# Side-chain swaps in a minibinder against a Bifidobacterium phage transcriptional regulator

## The starting interface

The starting design was a 76-residue minibinder that sat against its target, a phage transcriptional regulator from Bifidobacterium, through its first two helices and the loop between them. All structures and binding effects described here were computed, and none was measured.

Target sequence: MREPMNVTATAERSGGWWAVEVPEIPGLFTQARRLDQIDAMVRDAAGMLGREVGTVTVEPRLSEQDERMLAELLDARRQASEAQSHASSLTRATVDALRAQGMTVRDVADIIGVTPQRVSTIANA

Starting binder sequence: MSNLERWGERLASMEAPDEISRDFYFRAMDRLIEIIKEAPKEERKRVIKRVLEAMKKNPYASERAKKALEEALKEA

This is the structural model for those sequences.
Amino acid sequence: MREPMNVTATAERSGGWWAVEVPEIPGLFTQARRLDQIDAMVRDAAGMLGREVGTVTVEPRLSEQDERMLAELLDARRQASEAQSHASSLTRATVDALRAQGMTVRDVADIIGVTPQRVSTIANA
Amino acid sequence: MSNLERWGERLASMEAPDEISRDFYFRAMDRLIEIIKEAPKEERKRVIKRVLEAMKKNPYASERAKKALEEALKEA
Repeated sequence: MREPMNVTATAERSGGWWAVEVPEIPGLFTQARRLDQIDAMVRDAAGMLGREVGTVTVEPRLSEQDERMLAELLDARRQASEAQSHASSLTRATVDALRAQGMTVRDVADIIGVTPQRVSTIANA
Repeated sequence: MSNLERWGERLASMEAPDEISRDFYFRAMDRLIEIIKEAPKEERKRVIKRVLEAMKKNPYASERAKKALEEALKEA
């Protein structure tokens, strides 16, 4: 009796196809035109090999150069996200501090460059 | 037709237009032969013959892979 197993489908781009292997199931080889087809192709092949599959995690294998480009993109996006979170935290702290001094919502909004509604939302959260 | 016949036929029909995919094709055939050797004896010849038929229809199937399957057929 075999339990469903979670597997990784590694996909290498070659000749207009994704060449797919599943290390957890030796002998499972398949091809797909698109990444979104790999889950179904793996499940079908596994069934032919008498194996039941739980989650299929698709891992595309890119060239070293393309992987470096992708890593730079994702890192840049991460840094931008962190900067936005930091600015939001500082905005909240600034509103709180100025409001605690008794400044009106309108004056705080004028000082920090946002709408009075934005300041009010932050102050009442 | 058995699941092994269908799976073997699918592998034999794969496109292999470049060096990476040709290596992938041969590795797949090599592994398929190992799996066939574990199958019931009466099934082995049937599976190998069907795989060879699929290879004949596939312009990408290498002579190396065909030879390996033909040798496996003799041993079945």

Helix 1 of the binder lay along the target helix that carries Asp44, Met48 and Leu49. The binder's loop met target Ser14, Gly15, Trp17, Gln31 and Arg33. Helix 2 crossed the target strands bearing Ala19, Val20, Glu21 and Phe29 and reached the target loop at Pro26 and Gly27. In each step, a script made one swap in the running best, initially the starting design, and the variant was ranked against it.

## The target's strands and the edge of its helix

Step 1 put asparagine in place of Ala28, a residue of binder helix 2 that rested against target Phe29. Introduced into this binder, the swap was a setback for predicted binding. The new side chain could not be placed reliably, but a larger, polar amide probably suited the aromatic ring less well than a methyl group did.

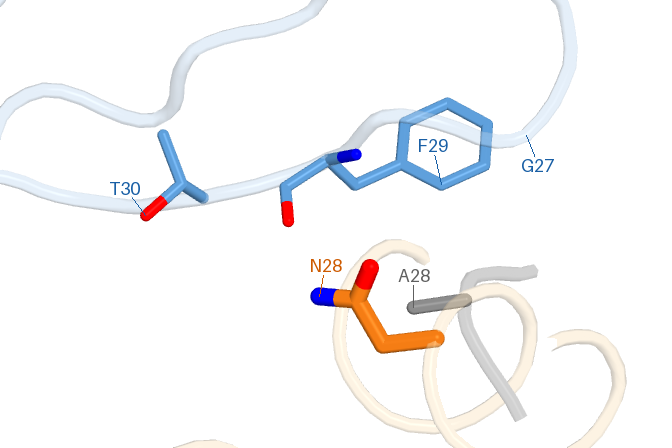
Asparagine (orange) in place of binder Ala28 (gray), with target Gly27, Phe29 and Thr30 in blue. Dashes in these pictures mark polar contacts in a single prediction; the description keeps to bonds found in a majority of the models.

Step 2 put tyrosine in place of Glu15 in the binder's loop. The glutamate lay against target Trp17 and hydrogen-bonded to it, made a backbone hydrogen bond to target Gln31, and formed a salt bridge with target Arg33. The variant was predicted to be about as good a binder as the running best, which was retained. The tyrosine's position was uncertain, so the contacts did not explain why so well connected a residue could be replaced.

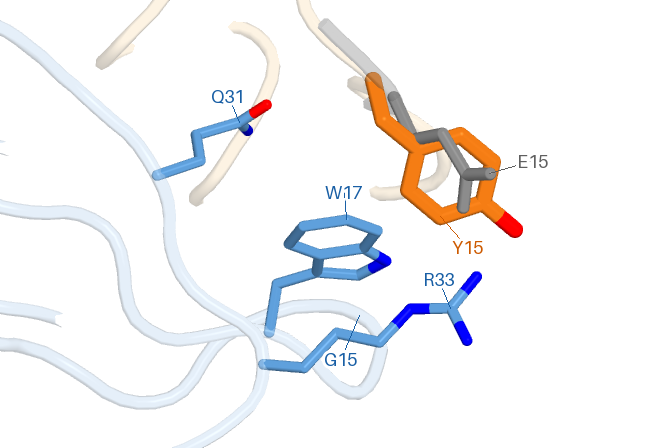
Tyrosine in place of binder Glu15, with target Gly15, Trp17, Gln31 and Arg33.

Step 3 put tyrosine in place of Trp7 in binder helix 1, where the indole touched target Gly27, Met48 and Leu49. The prediction classed this swap as strongly affinity-enhancing, and the variant became the running best. Tyr7 kept the contacts with target Met48 and Leu49, added Ala45, and hydrogen-bonded to the target backbone at Gly27 and Phe29. Binder Ile35 also reached target Gly27. The phenol probably suited a site that was both hydrophobic and polar, offering a ring to the helix and a hydroxyl to the nearby backbone.

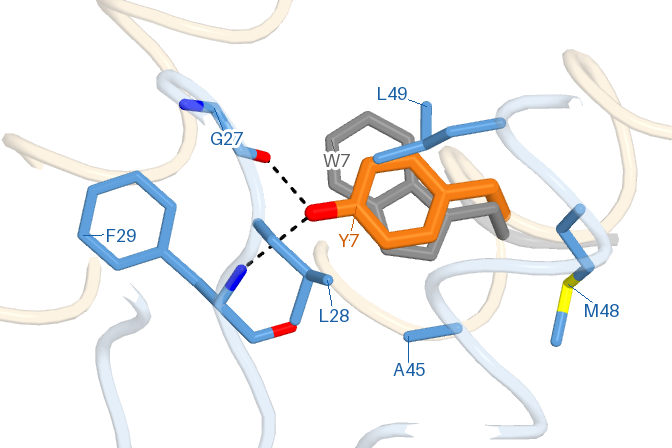
Tyrosine in place of binder Trp7, with target Gly27, Phe29, Ala45, Met48 and Leu49.

Step 4 put tryptophan in place of Asn3, which leaned on target Met48 near the start of binder helix 1. In this binder, the swap was a large setback for computed binding. The indole touched target Leu49 instead, while binder Tyr7 lost target Ala45 and binder Ile35 lost target Gly27. The bulky ring may have disturbed the seating of its neighbours.

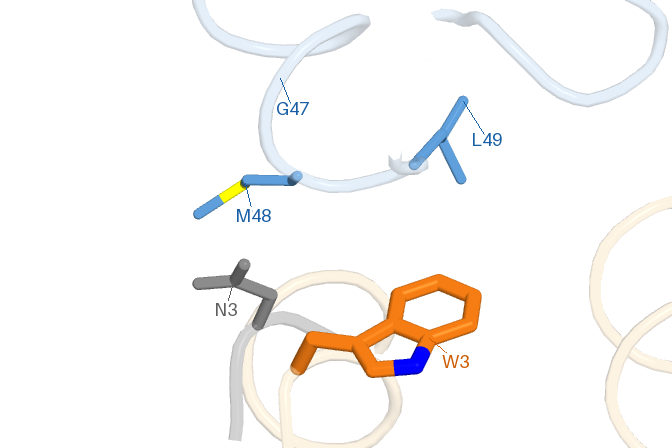
Tryptophan in place of binder Asn3, with target Gly47, Met48 and Leu49.

## The binder loop at target Ser14 and Gly15

Step 5 put tyrosine in place of binder Asp18, which hydrogen-bonded to target Ser14 and to the backbone of target Gly15. The variant was predicted to be a worse binder than the running best. Tyrosine only grazed those residues, although binder Ser21 gained a hydrogen bond to target Ser14. That gain apparently fell short of replacing the bonds made by the compact carboxylate.

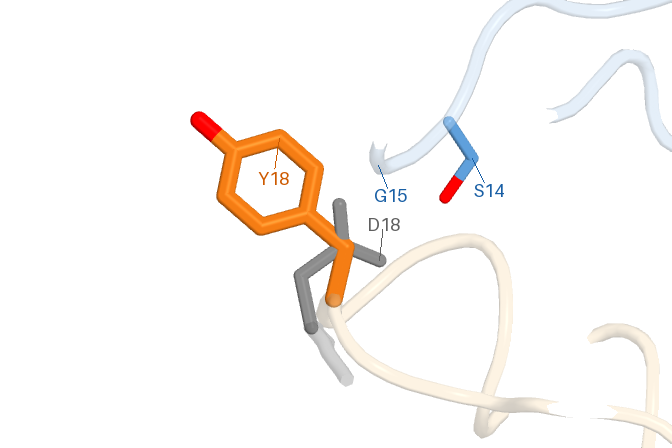
Tyrosine in place of binder Asp18, with target Ser14 and Gly15.

Step 6 tried histidine in place of the same hydrogen-bonding Asp18. The computed classification was affinity-reducing. Histidine rested against target Gly15 without the aspartate's hydrogen bonds, and binder Ser21 again gained a bond to target Ser14. Both results suggested that a short acceptor fitted this turn of the target better than a ring, even a polar one.

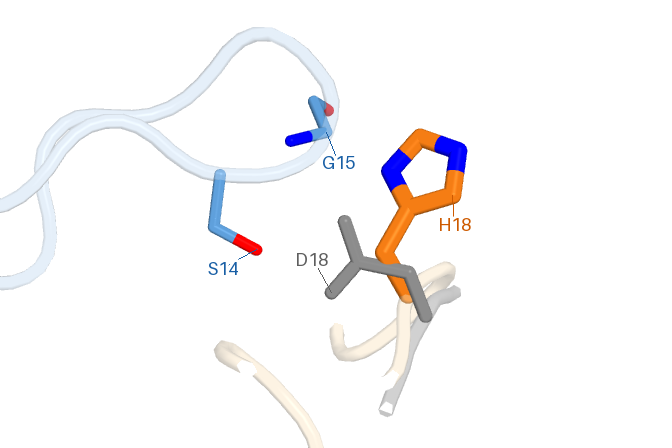
Histidine in place of binder Asp18, with target Ser14 and Gly15.

## Around target Phe29 and Gln31

Step 7 put leucine in place of binder Tyr7, which linked the target backbone at Gly27 and Phe29 to target Ala45, Met48 and Leu49. Introduced here, leucine was a large setback for modelled binding. It touched only Met48 and Leu49, and binder Ile35 lost its contact with target Gly27. Hydrophobic contact alone seemed insufficient without the tyrosine's reach and hydroxyl.

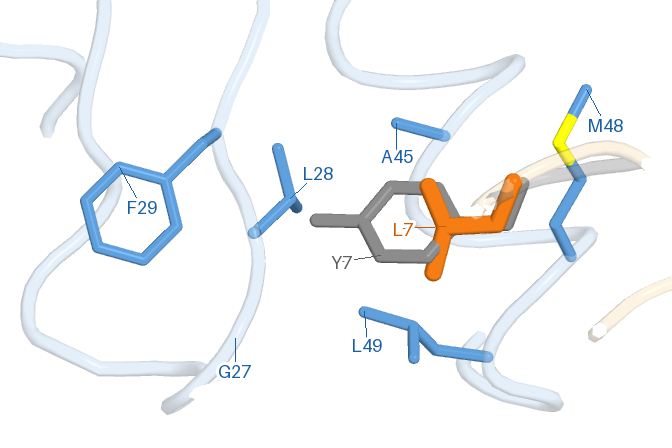
Leucine in place of binder Tyr7, with target Gly27, Phe29, Ala45, Met48 and Leu49.

Step 8 put glutamate in place of Phe24 in binder helix 2, whose ring covered target Ala19, Val20, Glu21 and Phe29. This variant was predicted to bind far worse than the running best. No dependable arrangement emerged for the glutamate. It probably removed a broad nonpolar contact while bringing a negative charge close to target Glu21.

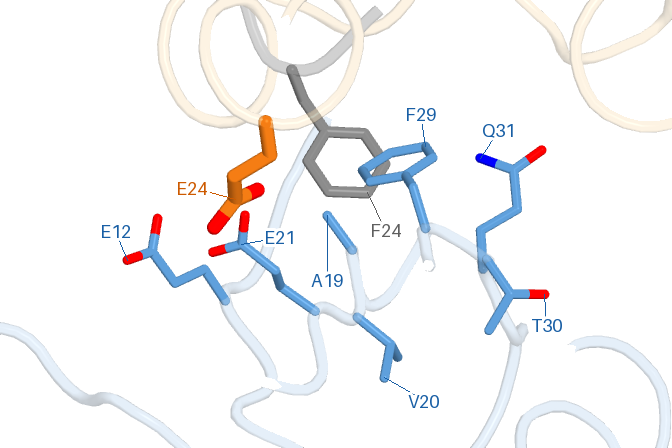
Glutamate in place of binder Phe24, with target Ala19, Val20, Glu21 and Phe29 among the residues drawn.

Step 9 put asparagine in place of binder Phe24, over the same strand surface. The swap was predicted to be affinity-reducing. Asparagine made only a glancing contact with target Ala19. Since an uncharged replacement also lost ground, the missing ring was the likely cost common to both swaps.

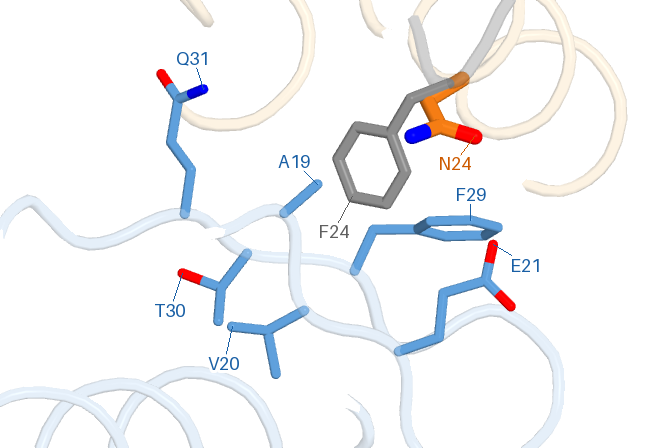
Asparagine in place of binder Phe24, with target Ala19, Val20, Glu21 and Phe29.

Step 10 put serine in place of binder Tyr7, exchanging the phenol that touched the target helix and bonded to the target backbone for a much shorter alcohol. For predicted binding, this was a large setback. The serine's contacts could not be assigned with confidence. Its hydroxyl presumably could not reach target Gly27 and Phe29, and no ring remained to fill the space.

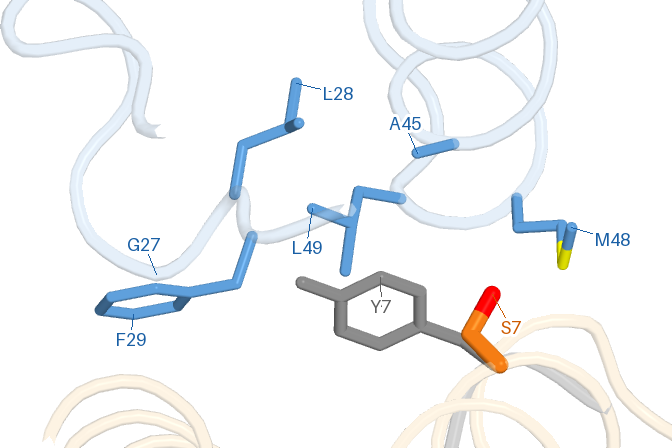
Serine in place of binder Tyr7, overlaid on the earlier design's pose, with target Gly27, Phe29, Ala45, Met48 and Leu49.

Step 11 put serine in place of Met14, a binder loop residue that lay against target Gln31. The variant was computed to be a far worse binder than the running best. Its geometry was uncertain, but the long, flexible methionine may have filled a space over the strand that a small polar residue left open.

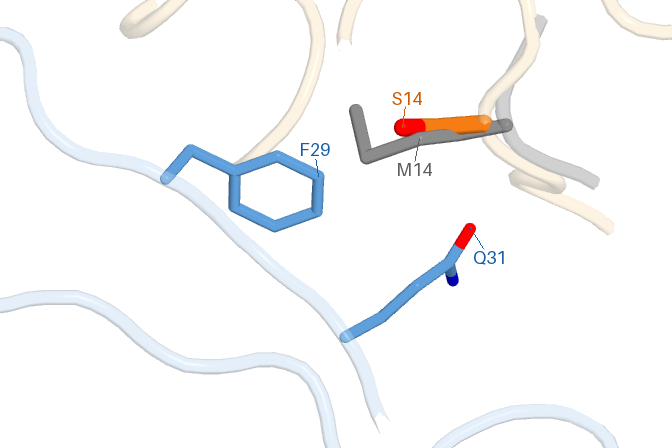
Serine in place of binder Met14, with target Phe29 and Gln31.

## Binder helix 1 along target Met48

Step 12 put tyrosine in place of binder Asn3, beside target Met48. The prediction placed this swap in the affinity-reducing class. Tyrosine still touched Met48, so the contacts did not account for the loss.

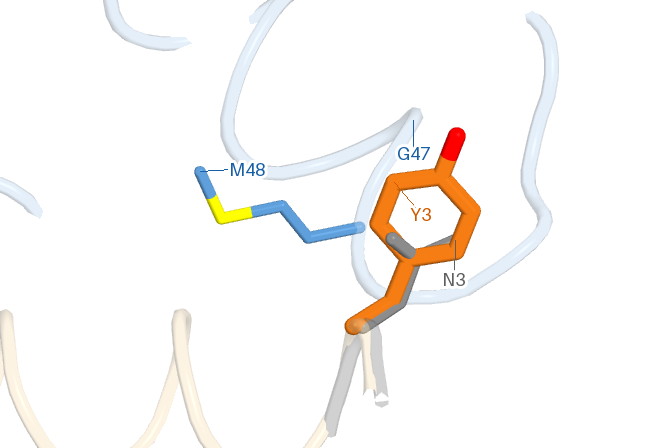
Tyrosine in place of binder Asn3, with target Gly47 and Met48.

Step 13 put isoleucine in place of binder Asn3, at the same contact with target Met48. Introduced into this binder, it was a large setback for predicted binding. The Met48 contact again persisted, leaving the cause unclear. Tryptophan, tyrosine and isoleucine are all bulkier and more hydrophobic than asparagine, so this position near the helix's start may have favored a small polar residue.

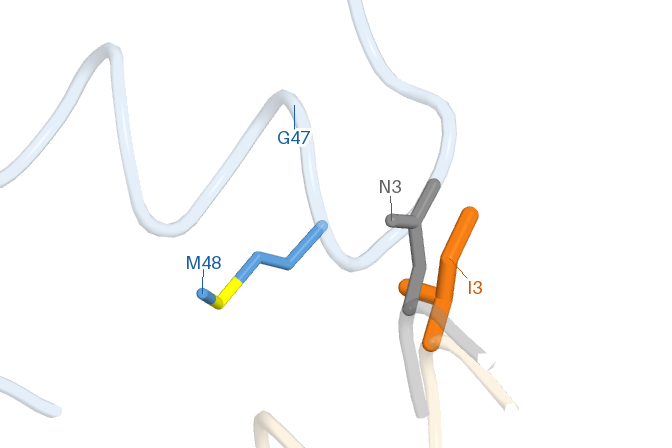
Isoleucine in place of binder Asn3, with target Gly47 and Met48.

Step 14 put methionine in place of binder Tyr7, which spanned the gap between the target helix and the backbone of target Gly27 and Phe29. The variant was expected to bind far worse than the running best. Methionine touched only target Leu49. Like tryptophan, leucine and serine, it apparently could not supply both a close hydrophobic fit and a well-placed hydroxyl.

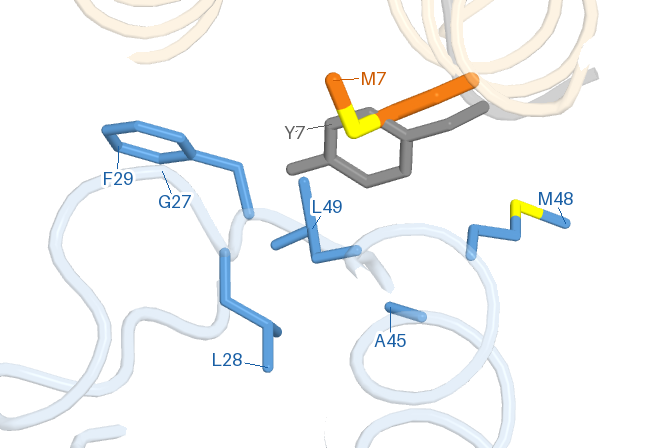
Methionine in place of binder Tyr7, with target Gly27, Phe29, Ala45, Met48 and Leu49.

Step 15 put phenylalanine in place of binder Arg6, which ran alongside target Met48. The modelled effect was affinity-reducing. Phenylalanine touched the same residue, so the contacts offered no explanation. A charged side chain may simply have been better suited to the edge of the interface.

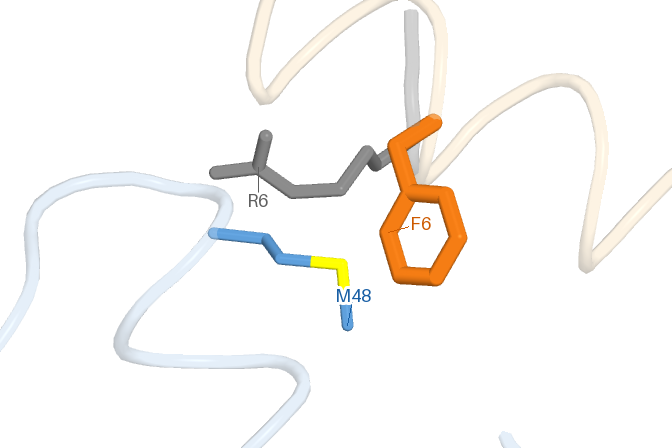
Phenylalanine in place of binder Arg6, with target Met48.

## The binder helices over the target's strands

Step 16 again put asparagine in place of binder Ala28 against target Phe29, this time with Tyr7 present in the binder. In this background, the swap was a large setback for computed binding. Asparagine remained in contact with Phe29, so no lost contact explained the result. As in step 1, a polar amide was probably a poor partner for the ring.

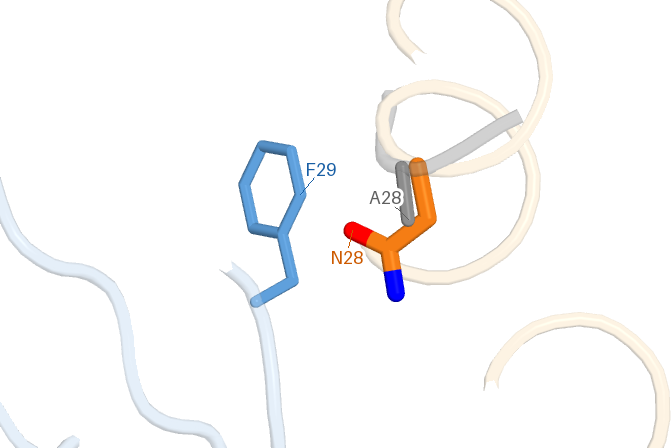
Asparagine in place of binder Ala28, with target Phe29.

Step 17 put alanine in place of Arg31 in binder helix 2, which in the running best touched target Gly27 and Phe29. The variant was predicted to be a better binder and became the running best, with Tyr7 retained. Alanine kept the Phe29 contact, and binder Ile35 gained one with target Leu49. Removing the long, charged side chain may have let the helix settle closer to this nonpolar patch.

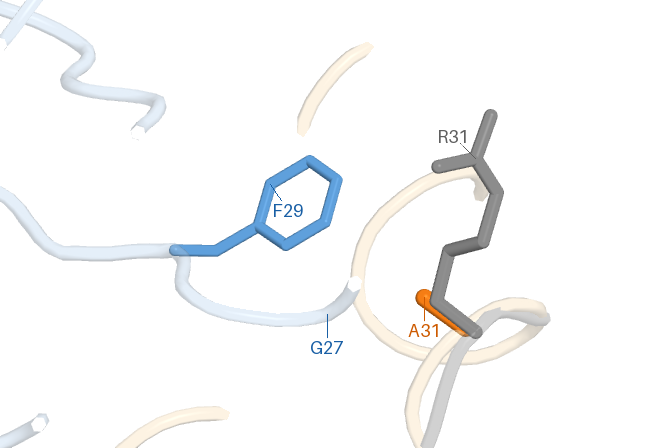
Alanine in place of binder Arg31, with target Gly27 and Phe29.

Step 18 put glutamine in place of Ser21, which made a backbone hydrogen bond to target Ser14 from early in binder helix 2. The swap was predicted to be affinity-enhancing and was carried forward with Tyr7 and Ala31. Glutamine lay against target Ser14 and hydrogen-bonded to the target backbone at Ser14 and Trp17, as well as to target Gln31. Binder Pro17 also gained contact with target Trp17, and binder Phe24 with target Thr30. The longer side chain, whose amide can both donate and accept hydrogen bonds, probably reached partners that serine could not.

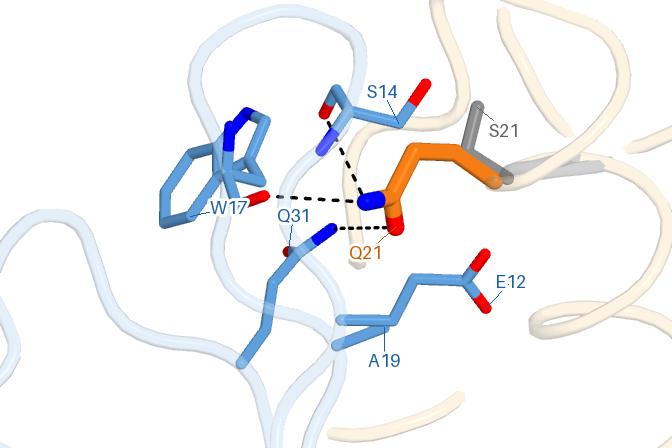
Glutamine in place of binder Ser21, with target Glu12, Ser14, Trp17, Ala19 and Gln31.

Step 19 put glutamate in place of Leu11, which pressed against target Phe29 from binder helix 1. Introduced into this binder, glutamate was a large setback for predicted binding. No reliable bound arrangement was obtained. The likely cost was replacing a hydrophobic partner of the ring with a charge that would be difficult to bury.

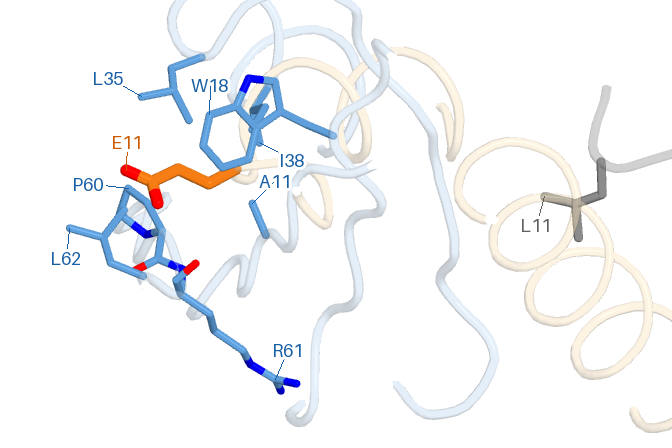
Glutamate in place of binder Leu11, overlaid on the earlier design's pose, with target Ala11, Trp18, Leu35, Ile38 and Pro60 to Leu62.

## The complete interface

The best design overall was the variant from step 18, with tyrosine in place of Trp7, glutamine in place of Ser21 and alanine in place of Arg31. It ranked far above the starting design in predicted binding, and its interface was modelled with confidence.

Final binder sequence: MSNLERYGERLASMEAPDEIQRDFYFRAMDALIEIIKEAPKEERKRVIKRVLEAMKKNPYASERAKKALEEALKEA

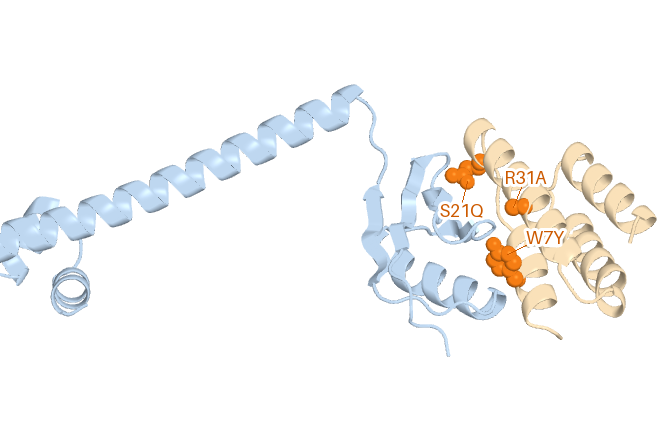
The final complex, with the target in pale blue, the binder in pale orange, and the side chains that differ from the start (Tyr7, Gln21 and Ala31) as orange spheres.

The predictions favored a binder that surrounded target Phe29 with nonpolar side chains: leucine at binder position 11, an aromatic ring at 24, and small alanines at 28 and 31. At binder position 7, they strongly favored tyrosine, which fitted against the target helix while hydrogen-bonding to the backbone of target Gly27 and Phe29.

Around target Ser14, Trp17 and Gln31, they favored side chains of suitable reach: a short aspartate at binder position 18, a longer glutamine at 21, and methionine over serine at 14. Binder position 15 tolerated tyrosine. Salt bridges from binder Arg10 to target Asp44 and from binder Arg27 to target Glu21 remained in the final model, but were not tested.

The swaps to avoid, by these predictions, were polar or charged residues around target Phe29, rings at binder position 18, and replacements for the tyrosine at 7. Large hydrophobic residues at binder positions 3 and 6 were also disfavored, even though they touched nonpolar side chains of the target.